Engineer: The target is a phospholipid/glycerol acyltransferase domain-containing protein from Vibrionaceae: MIMYKIAHYLSKLLVKLLYRIDANGIEGIPETGAAVIAPNHVSYIDALLILAISKRPAKFVMWYKIYENKYLNWFFKRAGIIPIASPRESMHYFKSAFEKIEGALSNGELVVFFPEGGITHDGELQEIKGGIEYVIKKTPVPVIPVGLSGVYGSYFSRSKKKPLLGKWLRKLKIKIGDPIAPDKLSKECVYRSLKSLTESKVQYNP

The starting binder is an antibody Fv: VH: QVQLVQSGAEVKKPGASVKVSCKASGYTITDYFMHWVRQAPGQGLEWIGEFFAKYGLENYNEKFKSKATMTVDTSTNTAYMELSSLRSEDTAVYYCASSEDRGDYLLINYWGQGTLVTVSS VL: DIQMTQSPSSLSASVGDRVTITCSASSSDSINYWYQQKPGKAPKLLIYDASTLQSGVPSRFSGSGSGTDYTFTISSLQPEDIATYYCQQDDPTLTTFGQGTKVEIK

Structure prediction before any mutation:
Amino acid sequence: MIMYKIAHYLSKLLVKLLYRIDANGIEGIPETGAAVIAPNHVSYIDALLILAISKRPAKFVMWYKIYENKYLNWFFKRAGIIPIASPRESMHYFKSAFEKIEGALSNGELVVFFPEGGITHDGELQEIKGGIEYVIKKTPVPVIPVGLSGVYGSYFSRSKKKPLLGKWLRKLKIKIGDPIAPDKLSKECVYRSLKSLTESKVQYNP
Amino acid sequence: QVQLVQSGAEVKKPGASVKVSCKASGYTITDYFMHWVRQAPGQGLEWIGEFFAKYGLENYNEKFKSKATMTVDTSTNTAYMELSSLRSEDTAVYYCASSEDRGDYLLINYWGQGTLVTVSS
Amino acid sequence: DIQMTQSPSSLSASVGDRVTITCSASSSDSINYWYQQKPGKAPKLLIYDASTLQSGVPSRFSGSGSGTDYTFTISSLQPEDIATYYCQQDDPTLTTFGQGTKVEIK
């Protein structure tokens, strides 16, 4: 997909200009085969961060109202973005999103699915929604948890305490966790993995 | 023909629990939201919550989050709602109701006959 | 949380009268529904999406409104319309019913 390649290179450039990235364990993202990448969701740029570190194309799940932006929708369609809504917002987008996720995973692709269902308002990890369990039940694949820290309180987060302009070169940490096997996947397992990857306590070797 | 048939009336003492059943026919219960609504004597309708079994989705009215638990038995096509720690103000008729998907709308269109739960000492 | 105000709580009218019930919500961008409940019966959906009549509902029933304010109207009250009427509002995770309006014949 040419639009994905353009987005990939632009996101790498933008992230490099705005942030210092400290990514640990990027090799844990499979180079081949289907998997779900399950990041925590702290800021509006979380998709950009995942895109910038990715070694291969991935299909991103995006809230349908952002997808339907009249100026960007043509691009999102061509980039292969998967729009999603809650059932009450749009049953069509809800059902079609899971069909598109299943199709992508069956074709051996990566899917980026934010298991919290939305950006945090307080910087804390939110409750894990049941959608990820349904995805893995229908299409058994490994889940790769990705912890994003250092982003909350930036210009692009939902934090009320926006940083001054001179703080745009903040250090961002991206930690890729061990794959969760599909037969061991649960909301609780995903929560524990993301909690561990986003905690400030760093295990050190003496 | 879609039909929801609920279990019979119950009389319980305070502190007990009750499990109301709602058997569906004419459709597969896991394919739509099942709602639970209560109505105290002489009072209005009060939404308890909803459960979409196929996707494991549930939403509760915050008032009932610690009181009510919704489940489904797919082998019998039956929804259940369990109420715990019953008090006299939980005396009400309890309805199950199924949504109908109309594109951009979820219509609560099919209702059970209601189950009277009476909580008295 | 959606806060709902339905008015009036009750009304009495003659056969043939025009009856109007209002429903105000604390939040816009909700989907509005109207229900009829006869004594001893489960509620019956009459109107969805503020103004669309459910199949089999008489044309004397109508709804209008948008945003936070909705109106339900019976153009010519009939004896069989004695019931309690409820509005319903939805948001992405919650359903809320109005307090109800009891309609009686004088």
């Amino acid at each position: 997909m040419i639009m994905y390649k353009i987005a990939h290179y632009l996101s790498k450039l933008l992230v490099k200009l705005l942030y210092r990235i400290d990514a640990n364990g990027i090799e844990g993202i499979p180079e081949t085969g289907a998997a779900v990448i399950a990041p925590n969701h702290v800021s509006y740029i979380d998709a950009l961060l995942i895109l910038a570190i990715s070694k291969r194309p991935a299909k991103f799940v995006m809230w349908y109202k952002i997808y339907e932006n009249k100026y960007l929708n043509w691009f999102f369609k061509r980039a292969g973005i998967i729009p999603i809504a809650s059932p009450r917002e749009s049953m069509h987008y809800f059902k079609s999103a899971f069909e598109k996720i299943e199709g992508a995973l069956s074709n051996g692709e990566l899917v980026v699915f934010f298991p919290e269902g939305g950006i945090t308002h307080d910087g804390e990890l939110q409750e894990i929604k049941g959608g990820i369990e349904y995805v893995i039940k229908k299409t058994p694949v490994p889940v790769i948890p990705v912890g994003l820290s250092g982003v909350y309180g930036s210009y692009f987060s939902r934090s009320k305490k926006k940083p001054l302009l001179g703080k745009w070169l903040r250090k961002l940490k991206i930690k890729i966790g061990d794959p969760i096997a599909p037969d061991k996947l649960s909301k609780e397992c995903v929560y524990r993995s993301l909690k561990s990857l986003t905690e400030s306590k760093v295990q050190y070797n003496p | 023909q879609v039909q929801l048939v609920q279990s019979g009336a119950e009389v319980k003492k305070p502190g007990a629990s009750v499990k109301v059943s709602c058997k569906a026919s004419g459709y597969t219960i896991t394919d739509y939201f099942m709602h639970w609504v209560r109505q105290a004597p002489g009072q209005g309708l009060e939404w308890i919550g909803e459960f979409f079994a196929k996707y494991g989705l549930e939403n509760y009215n915050e008032k009932f989050k610690s009181k009510a638990t919704m489940t489904v038995d797919t082998s019998t096509n039956t929804a259940y709602m369990e109420l715990s720690s019953l008090r006299s103000e939980d005396t009400a008729v309890y309805y199950c109701a199924s949504s109908e998907d109309r594109g951009d709308y979820l219509l609560i269109n099919y209702w059970g006959q209601g189950t009277l739960v009476t909580v008295s000492s | 949380d959606i806060q709902m105000t339905q008015s009036p709580s009750s009304l009495s009218a003659s056969v043939g009268d025009r009856v109007t019930i209002t429903c105000s919500a604390s939040s816009s961008d909700s989907i509005n529904y109207w229900y009829q409940q006869k004594p001893g019966k489960a509620p019956k959906l009459l109107i969805y999406d503020a103004s669309t009549l459910q199949s089999g509902v008489p044309s004397r029933f109508s709804g209008s409104g948008s945003g936070t304010d909705y109106t339900f109207t019976i153009s010519s009250l009939q004896p069989e319309d004695i019931a309690t009427y409820y509005c319903q509002q939805d948001d992405p995770t919650l359903t809320t019913f109005g307090q109800g309006t009891k309609v009686e014949i004088k």

Where do they meet?

Analyst: At a target loop carrying Pro87, Arg88 and Glu89, and a helical patch of Met91, Phe94, Lys95, Phe98 and Tyr134. The binder's heavy chain (HC) covers Pro87 and the patch, with HC Asp101 pairing with Lys95. Arg88 forms salt bridges with HC Glu50 and light chain (LC) Asp90, and hydrogen bonds with LC Asp91, Leu94 and Thr95. Numbering is sequential along each chain. None of these binders has been made or assayed, so every structure and outcome is a prediction.

Engineer: Taking the starting binder as the baseline, what does LC L94T do?

Analyst: Predicted binding is about the same, so the baseline stays. This CDR-L3 residue hydrogen-bonds to target Arg88 through its backbone, which threonine supplies just as leucine does. Salt bridges appear elsewhere, from HC Glu58 to target Lys187 and HC Lys65 to target Glu127, without evident benefit.

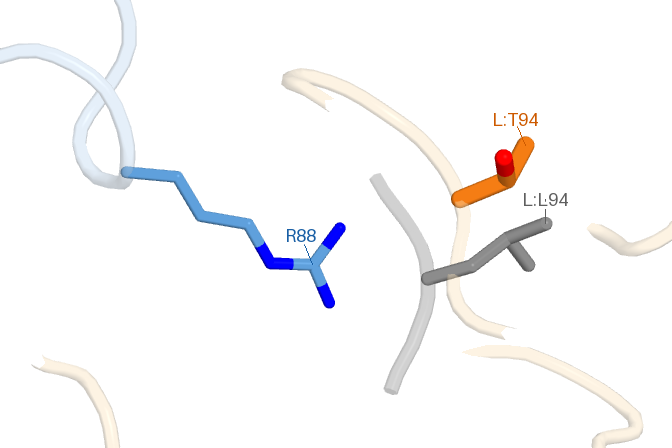
LC L94T beside target Arg88, with the old side chain gray, the new one orange and target residues blue. The close-ups each come from a single predicted structure, whose polar contacts are dashed; a bond that most other predictions lack is treated as absent in the text.

Engineer: What about HC L57M with LC P92N/L94N?

Analyst: The design is predicted to bind about as tightly as the baseline and is not kept. In CDR-H2, HC Met57 preserves leucine's nonpolar contacts with target Pro87 and Phe94, and HC Phe52 now reaches Phe94 too. LC Asn94 retains the backbone bond to Arg88, while LC Asn92 gives up proline's contact with Glu89 and only grazes Arg88.

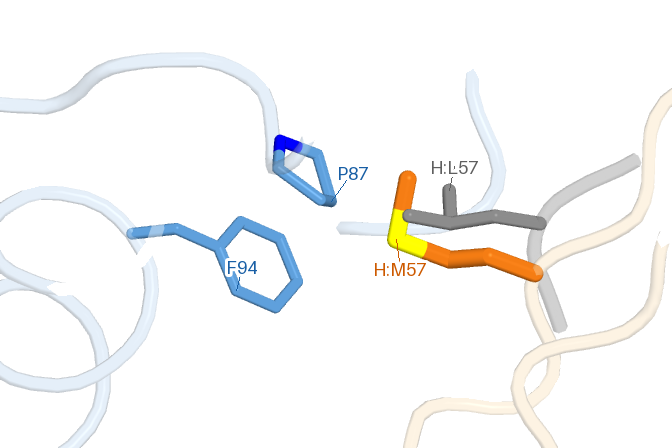
HC L57M with target Pro87 and Phe94.

Engineer: How does HC G56L fare?

Analyst: It is predicted to bind more tightly and becomes the baseline. Glycine at this CDR-H2 position makes no lasting contact, whereas leucine rests against target Glu133, and HC Phe52 picks up Phe94. Glutamate has a short hydrocarbon stretch behind its charge, so leucine plausibly helps by covering surface that glycine leaves open.

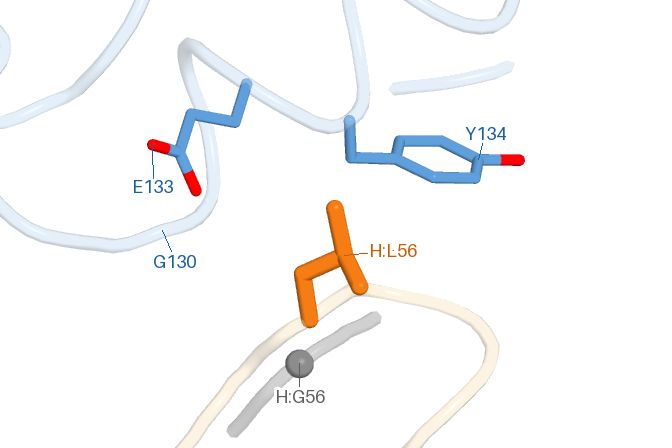
HC G56L with target Gly130, Glu133 and Tyr134.

Engineer: And HC F52M, in the same loop?

Analyst: That design is predicted to bind more weakly, so phenylalanine stays. Its ring lies against target Met91 and Phe94. Methionine keeps Met91 and reaches Pro87 but loses Phe94. A broad, rigid ring probably fits this nonpolar surface better than a thin, flexible chain.

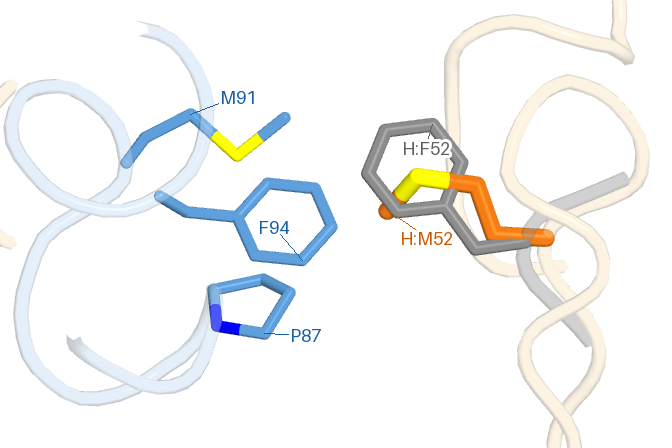
HC F52M with target Pro87, Met91 and Phe94.

Engineer: What happens with HC E50W and LC P92Q/T93D?

Analyst: Predicted binding is far weaker, and the edits are dropped. In the baseline, HC Glu50 pairs with target Arg88, LC Pro92 touches Glu89, and LC Thr93 brushes Arg88. The variant has no reliable bound position, so its contacts are unknown. Replacing a salt bridge partner with bulky, neutral tryptophan is a likely cause, but this design cannot separate the edits.

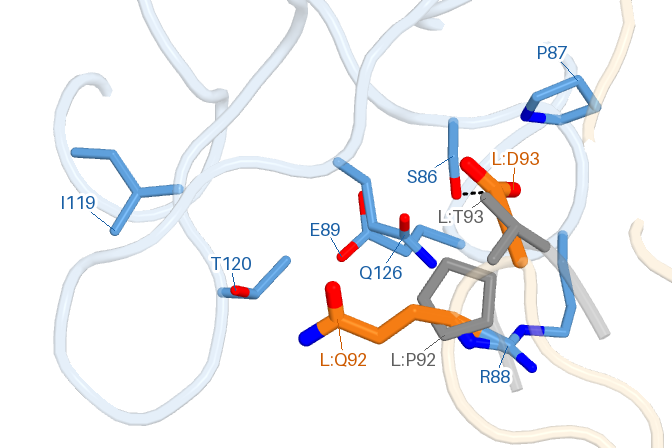
LC P92Q/T93D with target Ser86, Pro87, Arg88, Glu89, Ile119, Thr120 and Gln126.

Engineer: What does HC L106F do in CDR-H3?

Analyst: It is predicted to bind more weakly than the baseline, which stands. Leucine nestles against target Pro87, Arg88 and Met91, while phenylalanine keeps only Met91. HC Phe52 also loses Phe94, and HC Asp101 loses its contact with Met91. The larger, flat side chain seems to fit poorly and unsettle its neighbours.

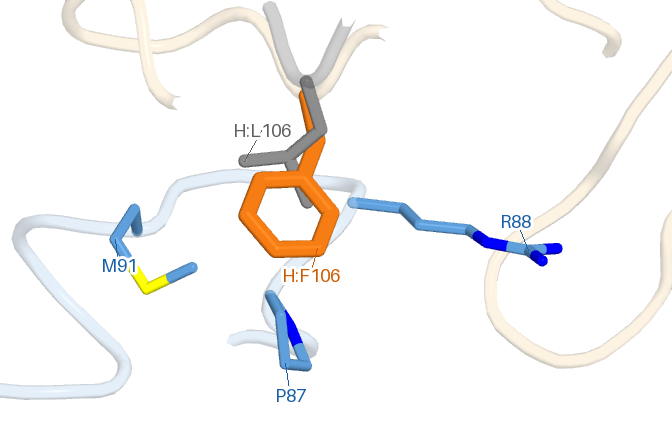
HC L106F with target Pro87, Arg88 and Met91.

Engineer: What about LC L94I?

Analyst: There is no appreciable change in predicted binding, and leucine stays. Isoleucine keeps the backbone hydrogen bond to target Arg88, as threonine and asparagine do. The side chain here appears to matter little.

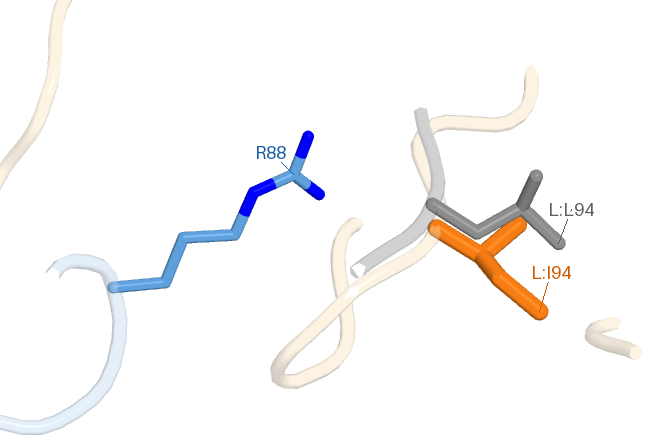
LC L94I with target Arg88.

Engineer: How about HC L57Y with LC S30I/P92A?

Analyst: This design is predicted to bind more tightly, and all three edits join the baseline. HC Tyr57 keeps leucine's contact with target Pro87 but not Phe94. LC Ala92 trades Glu89 for light touches on Ser86 and Arg88, and LC position 30, in CDR-L1, has no consistent contact either way. Elsewhere, HC Tyr55 gains Lys95 and HC Leu106 loses Pro87. Aromatic rings often stack well on proline, but these contacts don't clearly explain the gain, and no single edit can take the credit.

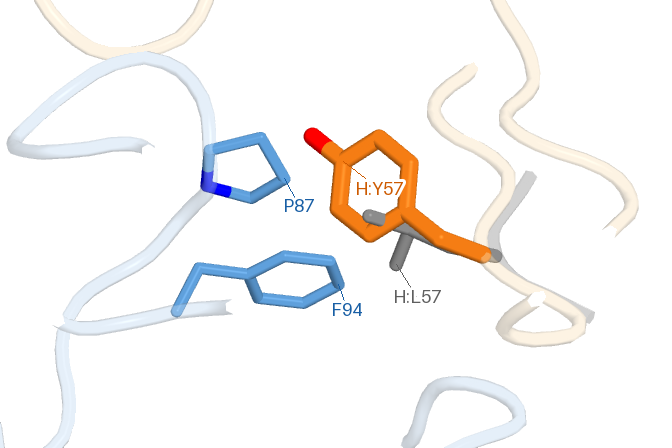
HC L57Y with target Pro87 and Phe94.

Engineer: What comes of HC E50K?

Analyst: It is predicted to bind far more weakly and is set aside. Glutamate's salt bridge to target Arg88 is impossible for lysine, and the complex can no longer be placed with confidence. Like charges would face each other, which suggests repulsion on top of the lost pairing. Both designs that remove this glutamate fare very poorly.

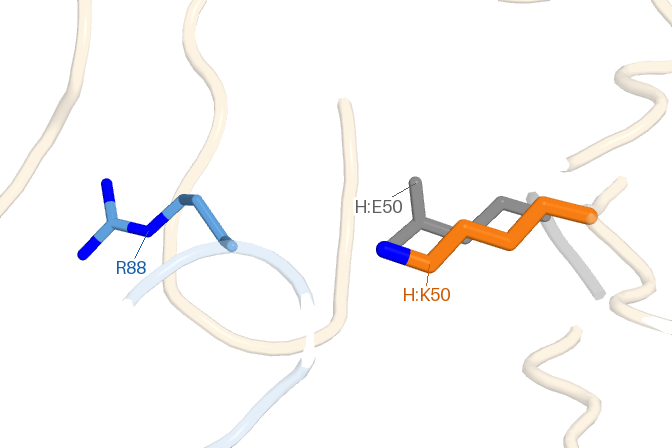
HC E50K with target Arg88.

Engineer: And LC D91Y in CDR-L3?

Analyst: The prediction is much weaker binding, so aspartate stays. It makes a backbone hydrogen bond to target Arg88, whereas tyrosine has no stable contact. The binder shifts, and LC Leu94 loses its own bond to Arg88. A side chain can matter even when the contact is through the backbone: aspartate may support the loop's shape or add favorable charge, or tyrosine may be too large.

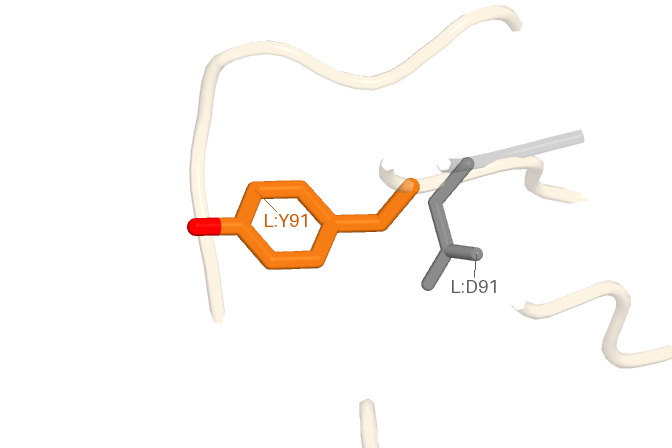
LC D91Y, with no target residue close enough to draw.

Engineer: What does HC F33S/Y55M/Y57R give?

Analyst: A design predicted to bind far more weakly, leaving the baseline as it is. HC Phe33 in CDR-H1 and HC Tyr57 normally touch target Pro87, while HC Tyr55 spans Phe94, Lys95, Phe98 and Tyr134. No dependable complex emerges after the edits. Stripping these rings from a largely nonpolar surface is probably costly, though the blame can't be divided.

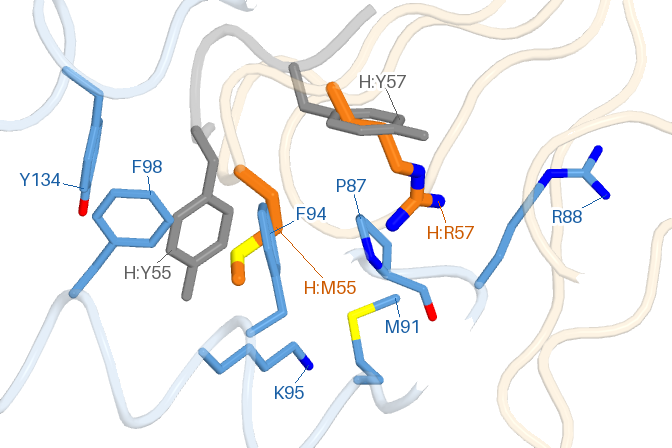
HC Y55M/Y57R laid onto the earlier design's pose, with target Pro87, Arg88, Met91, Phe94, Lys95, Phe98 and Tyr134.

Engineer: What about HC L107E?

Analyst: Predicted binding is essentially unchanged, and the edit is not adopted. Neither leucine nor glutamate at this CDR-H3 position holds a contact with the target, which may be why the charge is tolerated. HC Phe52 loses target Phe94 without apparent cost, so that contact alone may not explain the F52M result.

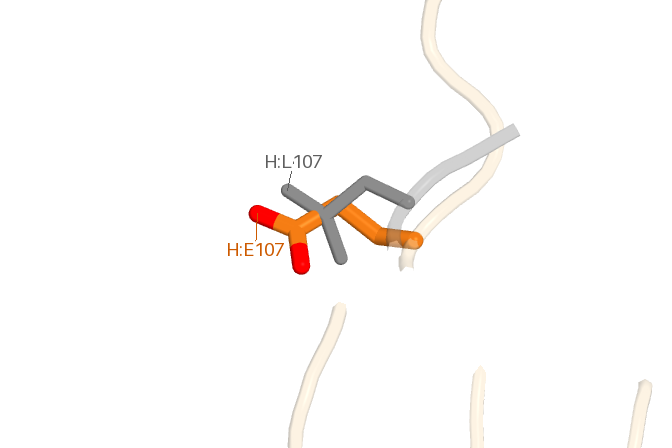
HC L107E, with no target residue near enough to show.

Engineer: How does HC Y55L do?

Analyst: Far more weakly is how it is predicted to bind, so tyrosine remains. Its ring lies among target Phe94, Phe98, Tyr134 and Lys95, and with leucine the binder finds no convincing position. Being nonpolar is apparently not enough. The patch seems to need tyrosine's breadth, aromatic character or hydroxyl, which also fits the design containing HC Y55M.

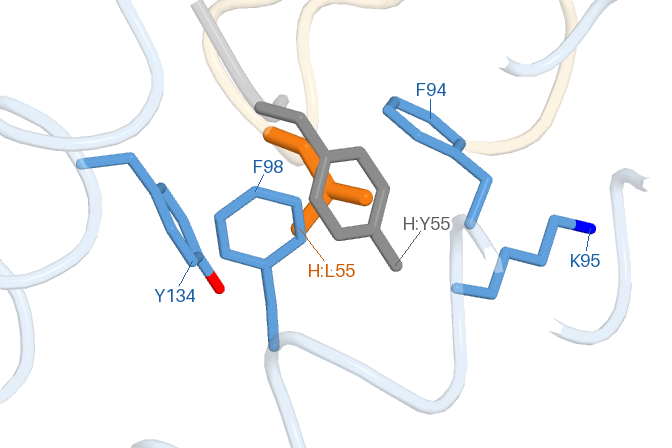
HC Y55L with target Phe94, Lys95, Phe98 and Tyr134.

Engineer: And HC F33P?

Analyst: It is predicted to bind about as well as the baseline, which is retained. Phenylalanine's contact with target Pro87 goes, and proline only skims Met91. However, HC Phe52 and Leu106 both take up Pro87, and LC Thr93 adds a backbone hydrogen bond to Arg88. These neighbours may compensate for the missing ring.

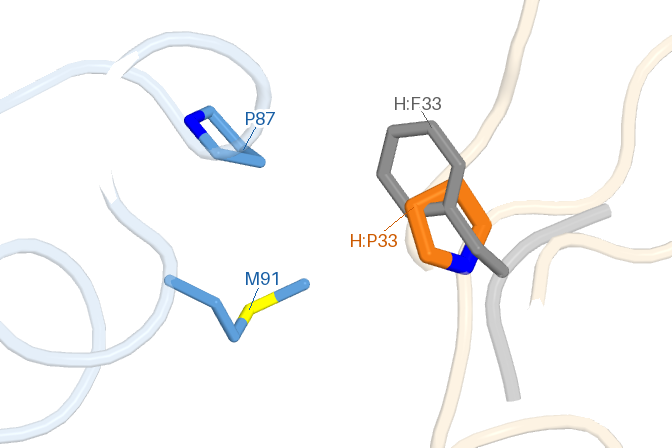
HC F33P with target Pro87 and Met91.

Engineer: What does HC Y32I do?

Analyst: The design is predicted to bind more tightly and becomes the baseline. Neither tyrosine nor isoleucine at this CDR-H1 position stays in touch with the target, so contacts don't explain the gain. An indirect effect on loop shape is possible.

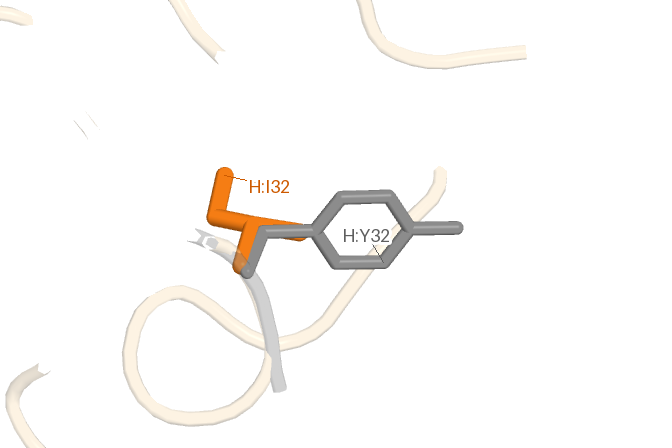
HC Y32I, with no target residue within drawing range.

Engineer: Which design is best overall?

Analyst: The one carrying HC Y32I/G56L/L57Y and LC S30I/P92A. It is predicted to bind far more tightly than the starting binder, with a confidently modelled interface in which HC Leu56 touches target Gly130, Glu133 and Tyr134, and HC Tyr57 touches both Pro87 and Phe94. Its sequence is: VH: QVQLVQSGAEVKKPGASVKVSCKASGYTITDIFMHWVRQAPGQGLEWIGEFFAKYLYENYNEKFKSKATMTVDTSTNTAYMELSSLRSEDTAVYYCASSEDRGDYLLINYWGQGTLVTVSS VL: DIQMTQSPSSLSASVGDRVTITCSASSSDIINYWYQQKPGKAPKLLIYDASTLQSGVPSRFSGSGSGTDYTFTISSLQPEDIATYYCQQDDATLTTFGQGTKVEIK

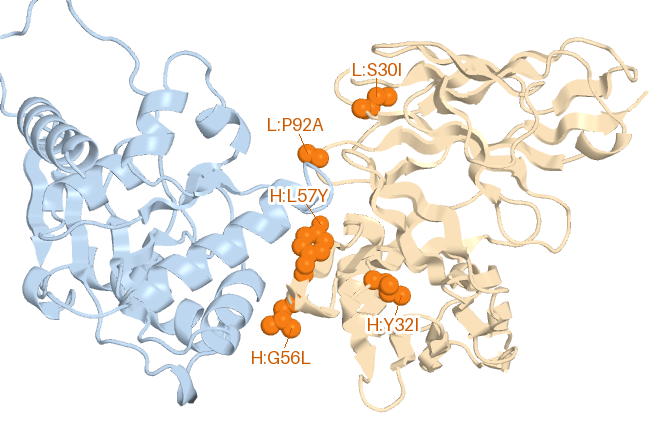
The whole final complex, with the target pale blue, the binder pale orange and side chains that differ from the start as orange spheres.

Engineer: So what does this target want from a binder?

Analyst: The predictions favor an acidic, hydrogen-bonding pocket for target Arg88, built from HC Glu50 and LC Asp90, Asp91, Leu94 and Thr95. Over the target's helical patch they favor aromatic rings, with HC Tyr55 against Phe94, Phe98 and Tyr134, and HC Phe52 against Met91 and Phe94. Leucine suits HC position 56 near Glu133 and position 106 against Met91. Tyrosine at HC 57 and isoleucine at HC 32 accompany predicted gains for less certain reasons, while LC 94, HC 33 and HC 107 show some freedom. The predictions argue against a positive charge at HC 50, bulky rings at LC 91 or HC 106, and swapping the rings at HC 52 or 55 for aliphatic side chains.